The starting design was a 94-residue helical minibinder set against a DUF433 domain-containing protein from a Chloroflexota bacterium.

Target sequence: MSGNGRHLLGRYIVADPAICHGKPTFRGTRIMVWQVLDMLAEGLAWETIIEECHNSIGKDAIAEAIKLSGQAFIMHADEFALEPVAA

Starting binder: SIEEVIEAYRNLVIGGEEGSALYEKAKPYASLEQKIKLKMLVSDWNDAREDYQKAKAKGPEAVDKFYKDNAFNIGFLRNRFKSIIEELKKEYLQ

A model of the two together, with the target as the first chain:
């Protein structure tokens, strides 16, 4: 059924090759997860983020993005070393 | 130089150039956080640029659809490139 490279990453988040070149987006939108995480890191309130996204995502979607990002970071922490550690 | 970074930014947002030149020129001046964000912005910009070129080849109706479908993304990218450039100008020019 979903053999087209489209991957549901959660209830609200998908990686679909036809949308934003397969970068994780919120289902039904072209809004990328990293953009919402960046708005959170800038200190925007969740309500402000939702307004800027024209109410196309809700608080549950934002919460899922945060949770999945945390899980991904834990599973791939070794890959995030920005300064290589000499042996 | 910082002047070369500003020129690369203008070429990107006004000229529609792909973003790797901006990233490489900005890298020596950018903080770690700014480098990470620039890399992500450049990746998304280059993807959007590729999609624009495909739409342009199809004709004006496809270009109109591209801008409609990508309005949020284009606005986000332009805003964040501008923000980083203003931070660098503040740090290195004034």
């Amino acid at each position: 059924m979903s053999g087209n490279g489209r991957h549901l990453l959660g209830r609200y988040i998908v990686a679909d090759p036809a949308i934003c070149h397969g970068k994780p987006t919120f289902r039904g939108t072209r809004i990328m997860v990293w953009q919402v995480l960046d708005m959170l890191a800038e200190g925007l309130a969740w309500e402000t983020i939702i307004e800027e996204c024209h109410n196309s995502i809700g608080k549950d979607a934002i919460a899922e993005a945060i949770k999945l990002s945390g899980q991904a970071f834990i599973m791939h922490a070794d890959e995030f070393a920005l300064e290589p550690v000499a042996a | 130089s910082i002047e070369e970074v500003i020129e690369a930014y203008r070429n990107l947002v006004i000229g529609g150039e792909e973003g790797s030149a901006l990233y490489e020129k900005a890298k020596p001046y950018a903080s770690l956080e700014q480098k990470i964000k620039l890399k992500m912005l450049v990746s998304d910009w280059n993807d959007a640029r590729e999609d624009y070129q495909k739409a342009k080849a199809k004709g004006p109706e496809a270009v109109d659809k591209f801008y409609k479908d990508n309005a949020f993304n284009i606005g986000f990218l332009r805003n964040r490139f501008k923000s980083i450039i203003e931070e660098l100008k503040k740090e290195y020019l004034q």

Every structure and binding outcome described here was computed, not measured.

The binder docked through helices 3 and 4. Its Met40, Leu41, Asp44 and Phe76 gathered around target Trp34. Binder Lys37 and Arg80 faced an acidic patch formed by target Asp38 and Glu42, while binder Asp44 and Asp47 paired with target Lys23.

## Step 1: A21S+R80Q

Binder Ala21 had no stable target contact, while Arg80 formed a salt bridge with target Asp38. The pair presumably made the binder inferior to the parent. Ser21 stayed off the interface and Gln80 only grazed target Asp38, so lost charge attraction was a plausible cause.

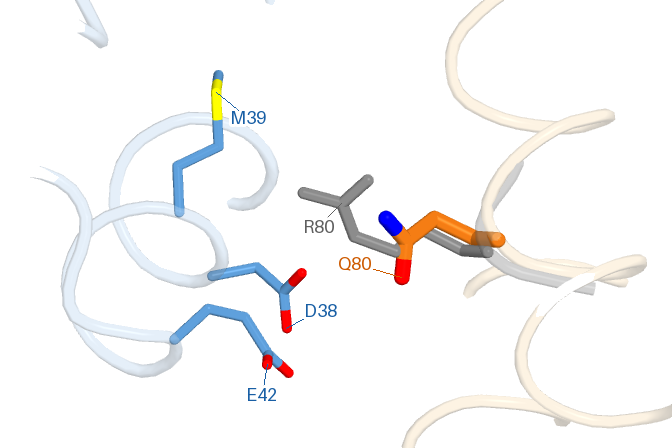
R80Q near target Asp38 and Glu42, with the old side chain gray, the new one orange and target residues blue. Only one of the repeated predictions is pictured each time, with dashes for its possible hydrogen bonds; some don't hold up in repeat predictions, and the text doesn't count them.

## Step 2: K37L+F72L+N73E

Binder Lys37 bridged to target Asp38 and Glu42, Phe72 rested on target Ile31 and Cys53, and Asn73 hydrogen-bonded to target Gln35. Once these mutations were introduced, the design became a far weaker binder in the prediction. No reliable pose emerged, though removing a positive charge and adding a negative one near an acidic surface may have contributed.

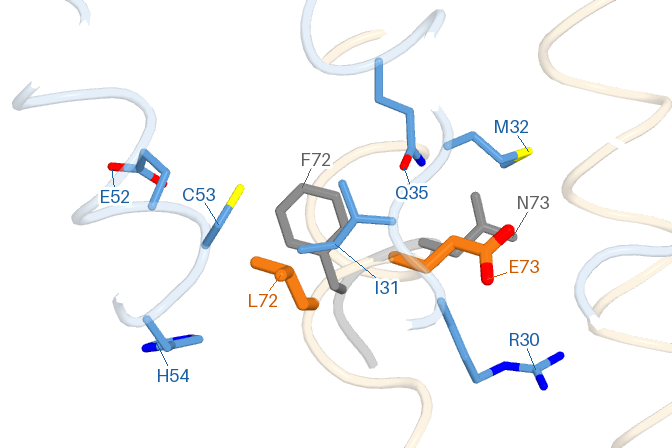
F72L+N73E with target Ile31, Gln35 and Cys53.

## Step 3: F76Y

Binder Phe76 lay against target Trp34, Gln35 and Asp38. When F76Y was applied, predicted binding went down. Tyr76 kept that packing and added a hydrogen bond to target Asp38, which perhaps did not repay the cost of stripping water from the hydroxyl.

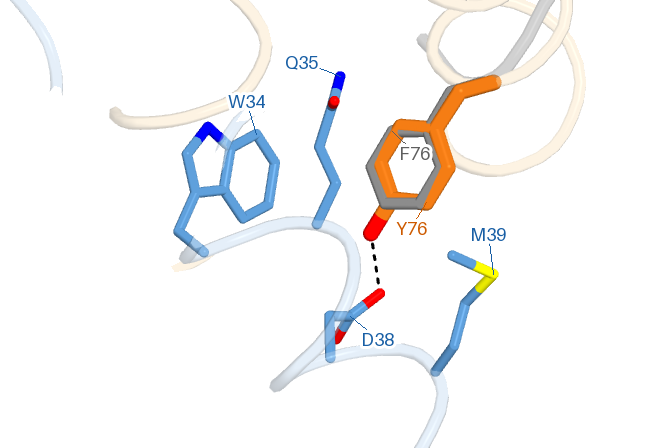
F76Y with target Trp34, Gln35 and Asp38.

## Step 4: D69W

Binder Asp69 only brushed target Arg30. For binding the target, D69W was predicted to be inferior to the parent. Trp69 packed against that arginine, but the contact may have been worth less than a nearby negative charge.

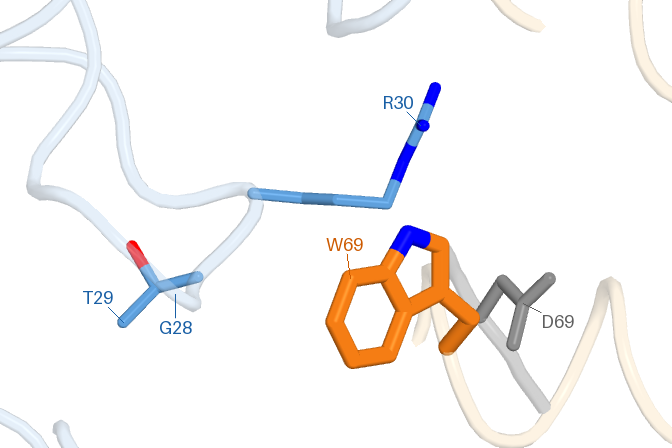
D69W beside target Thr29 and Arg30.

## Step 5: D44S+R80Q

Binder Asp44 paired with target Lys23, touched Met32 and hydrogen-bonded to Trp34; binder Arg80 paired with target Asp38. With both replaced, the design was modelled as a weaker binder. Both new residues made only glancing contacts, and binder Ser43 lost its bond to target Lys23, although binder Leu77 reached target Trp34. The cost could not be assigned to either mutation.

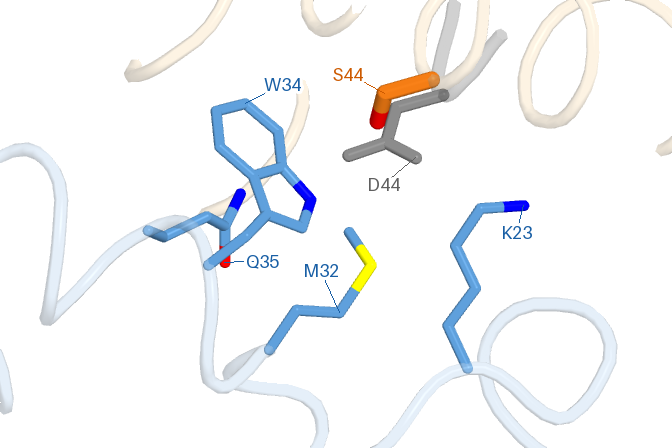
D44S with target Lys23, Met32 and Trp34.

## Step 6: A30L+Q34R

Neither binder Ala30, in a loop, nor Gln34, on helix 3, steadily touched the target. With these mutations, computed binding went up, and the variant became the parent. The new residues also stayed off the target. Binder Lys37 now packed against target Asp38, but binder Glu33 approached that same acid, and binder Asp47 lost a backbone hydrogen bond with target His21. These mixed shifts did not explain the gain.

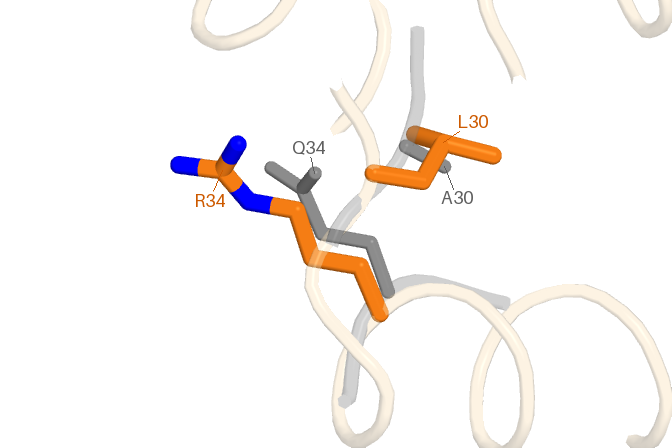
A30L+Q34R, with no target residue near enough to draw.

## Step 7: N70S+F72Y+F76E

Binder Asn70 hydrogen-bonded to target Arg30, while Phe72 and Phe76 together covered target Ile31, Trp34, Gln35, Asp38 and Cys53. The mutations presumably left the binder far inferior to the parent. It could not be placed with confidence. Swapping an aromatic ring for an acid beside target Asp38 was one likely problem.

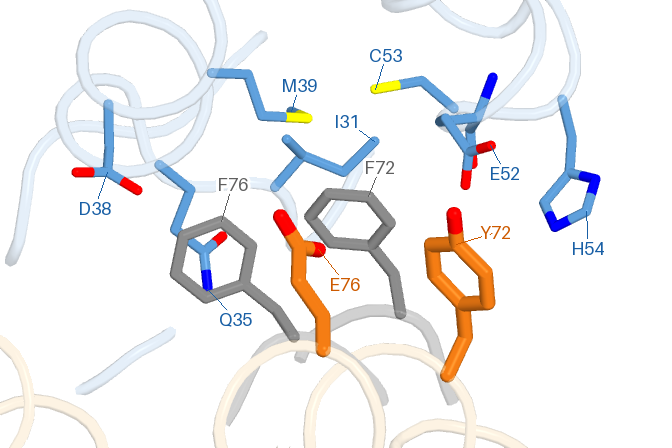
F72Y+F76E laid onto the earlier design's pose, near target Ile31, Gln35 and Asp38.

## Step 8: L77F

Binder Leu77, on helix 4, had no persistent target contact. Once L77F was introduced, the design became a weaker predicted binder. Phe77 reached target Met32 and binder Asn73 bonded to the backbone of target Arg30, but binder Lys37 and Asp51 lost packing against target Asp38 and His21, respectively. In this parent, fitting the ring may have disturbed the wider interface.

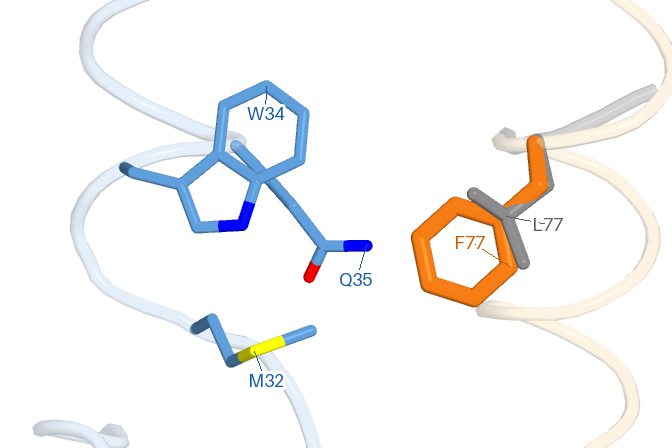
L77F with target Met32 and Trp34.

## Step 9: D44W+D47S+E50L

Binder Asp44 and Asp47 both paired with target Lys23, and Glu50 grazed target His21. When all three were changed, modelled binding fell. Trp44 lay against target Lys23, Met32 and Trp34, Ser47 hydrogen-bonded to target His21, and Leu50 found no steady partner. Leaving the lysine without either acid probably hurt.

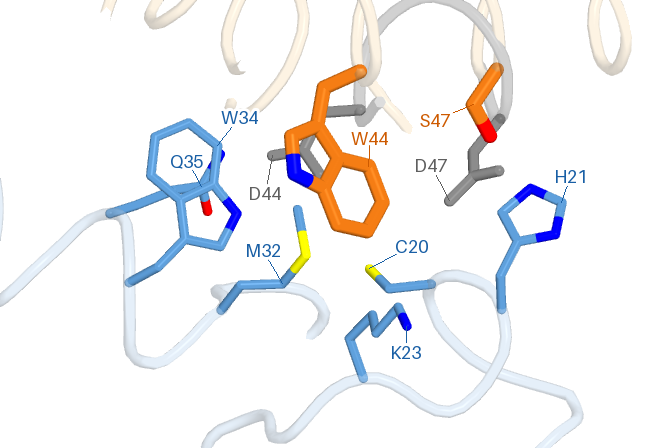
D44W+D47S with target His21, Lys23 and Trp34.

## Step 10: D51H+D69E+F72Y

Binder Asp51 hydrogen-bonded to target His21, Asp69 skimmed target Arg30, and Phe72 sat on target Ile31, Gln35 and Cys53. The combination was predicted to make the binder far inferior to the parent. Without a trustworthy pose, contacts offered no explanation.

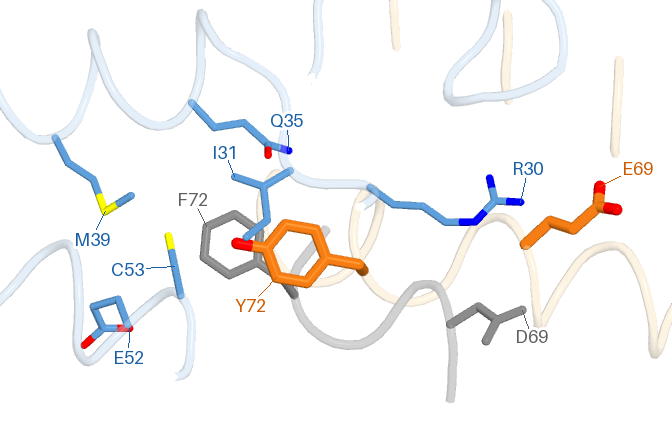
D69E+F72Y near target Arg30, Ile31 and Cys53.

## Step 11: L41G+S43H+F72I

Binder Leu41 touched target Trp34, Ser43 bonded to target Lys23, and Phe72 covered the patch around target Ile31. Once mutated, the design was expected to bind far more weakly. Its placement was uncertain. Glycine may have both removed packing and loosened helix 3, though its effect was not isolated.

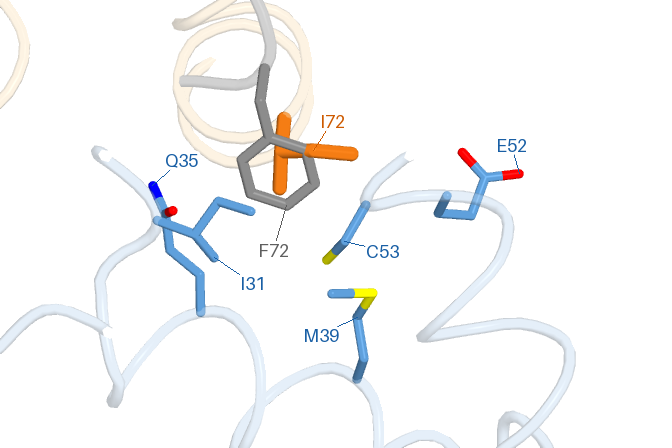
F72I with target Ile31, Gln35 and Cys53.

## Step 12: N79S

Binder Asn79, on helix 4, made no lasting target contact. When N79S was applied, predicted binding rose, and the mutation joined A30L+Q34R in the parent. Ser79 made no steady contact either, and binder Arg80 lost its salt bridge to target Asp38, so the contacts did not account for the improvement.

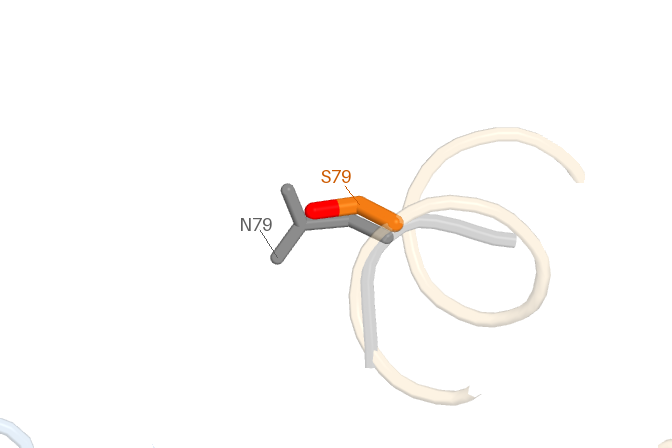
N79S, with no target residue close enough to show.

## Step 13: D44S+P60E

Binder Asp44 engaged target Lys23, Met32 and Trp34, whereas Pro60 was off the interface. The pair presumably left the binder on par with the parent, which was retained. Ser44 only brushed target Met32 and Trp34, Glu60 stayed clear, and binder Ser43 lost its bond to target Lys23. The Asp44 salt bridge therefore seemed dispensable, unless P60E compensated.

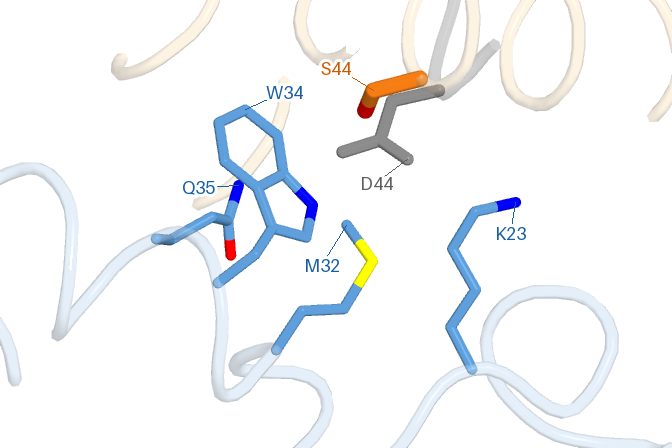
D44S beside target Lys23, Met32 and Trp34.

## Step 14: K37E+F76Y

Binder Lys37 paired with target Asp38 and Glu42, and Phe76 lay along the helix bearing target Trp34. With both mutations in place, the design became a far weaker binder in the model. Glu37 faced those acids with a like charge, Tyr76 hydrogen-bonded to target Asp38 and the Gln35 backbone, and binder Asp44 lost its bonds to target Lys23 and Trp34. Repulsion probably compounded the penalty seen with F76Y alone.

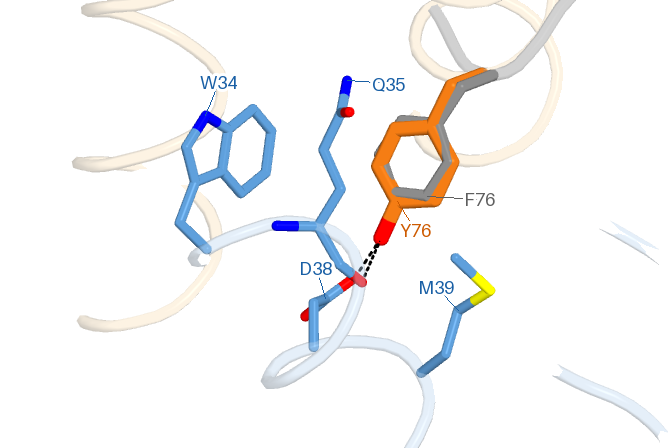
F76Y against target Gln35, Asp38 and Met39.

## Step 15: D44S+E50L+L77F

Binder Asp44 contacted target Lys23, Met32 and Trp34, Glu50 rested on target His21, and Leu77 had no steady partner. With these mutations, computed binding went up, and all three were carried forward. Ser44 and Phe77 both packed against target Met32 and Trp34, with the serine also hydrogen-bonding to the tryptophan, and Leu50 lay on target His21. Binder Asp51 and Asn73 gained polar contacts with target Arg30. Since L77F alone had been unfavorable in an earlier parent, the smaller serine may have made room for the ring, although no variant isolated that pairing.

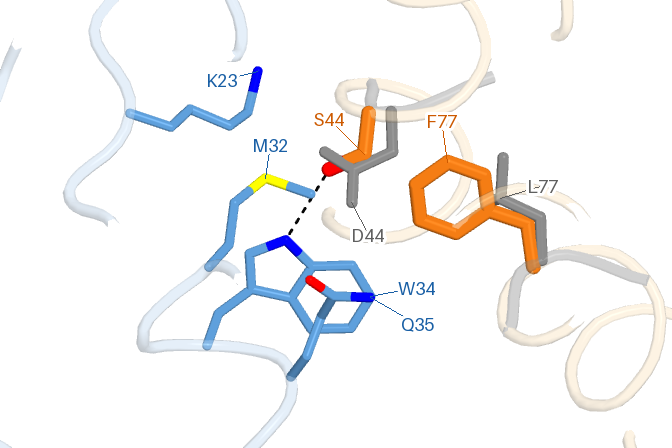
D44S+L77F with target Met32 and Trp34.

## Step 16: F77M+R80M

Binder Phe77 packed against target Met32 and Trp34, and Arg80 now paired with target Glu42. The methionines presumably made the binder far inferior to the parent. Met80 touched target Trp34 and Asp38, but Met77 held no steady contact, and binder Leu41 and Ser44 lost packing. Losing the ring, the charge or both likely loosened the interface.

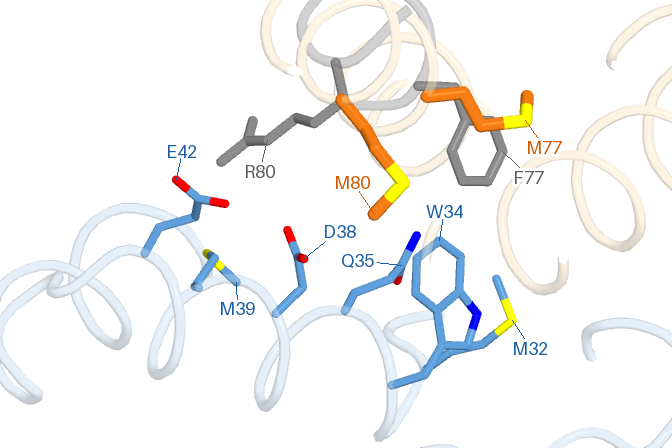
F77M+R80M near target Met32, Trp34, Asp38 and Glu42.

## Step 17: S44L

Binder Ser44 touched target Met32 and hydrogen-bonded to target Trp34. Once S44L was introduced, predicted binding became far weaker. Leu44 kept only packing against the tryptophan, binder Leu41 came off that ring, and binder Asp47 and Leu50 lost contacts with target His21. Leucine cannot form the side-chain hydrogen bond and was probably too bulky here.

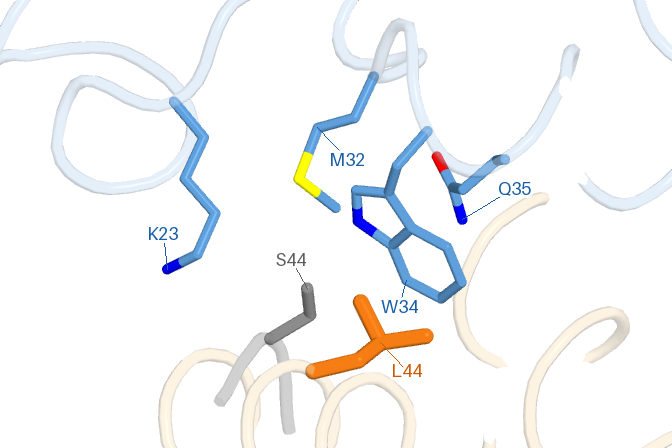
S44L with target Lys23, Met32 and Trp34.

## Step 18: M40R+S43N

Binder Met40 lay against target Trp34, and Ser43 bonded to target Lys23. When both were replaced, modelled binding dropped sharply. Arg40 kept the tryptophan contact and gained a salt bridge to target Asp38, but Asn43 lost the lysine, and binder Lys37 and Ser44 lost packing. The new bridge apparently could not offset those losses.

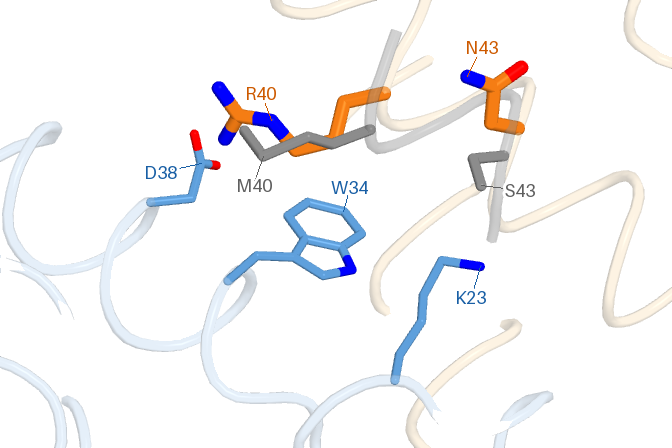
M40R+S43N with target Lys23, Trp34 and Asp38.

## The resulting design and what the target favored

The best design came from step 15 and carried A30L+Q34R+D44S+E50L+L77F+N79S. It was predicted to bind far better than the start, with a confidently modelled interface.

Final binder: SIEEVIEAYRNLVIGGEEGSALYEKAKPYLSLERKIKLKMLVSSWNDARLDYQKAKAKGPEAVDKFYKDNAFNIGFFRSRFKSIIEELKKEYLQ

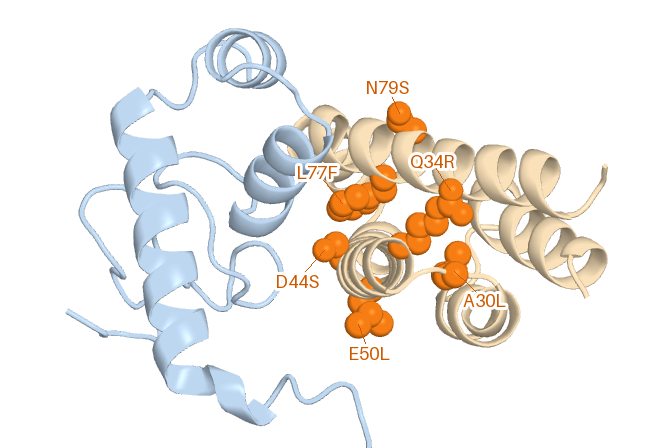
The final complex, with the target pale blue, the binder pale orange and side chains that differ from the start as orange spheres.

The predictions favored a hydrophobic cradle around target Trp34 and Met32, built from binder Met40, Leu41, Phe76 and Phe77, with a small hydrogen-bonding residue at position 44. Phe77 was favorable only in the design that also carried Ser44 and Leu50. Binder Phe72 covered target Ile31 and Cys53, and every variant replacing it lost a reliable pose, though always with other mutations present.

Around this core, the predictions favored complementary charge: binder Lys37 and Arg80 toward target Asp38 and Glu42, and binder Asp47 and Asp51 toward target Lys23 and Arg30. Binder Ser43, Asn70 and Asn73 supplied neutral hydrogen bonds.

They disfavored acids facing the acidic patch, bulk at binder position 44, tyrosine at 76 and tryptophan at 69. An added contact often accompanied weaker predicted binding, whereas A30L+Q34R and N79S improved it without steadily touching the target.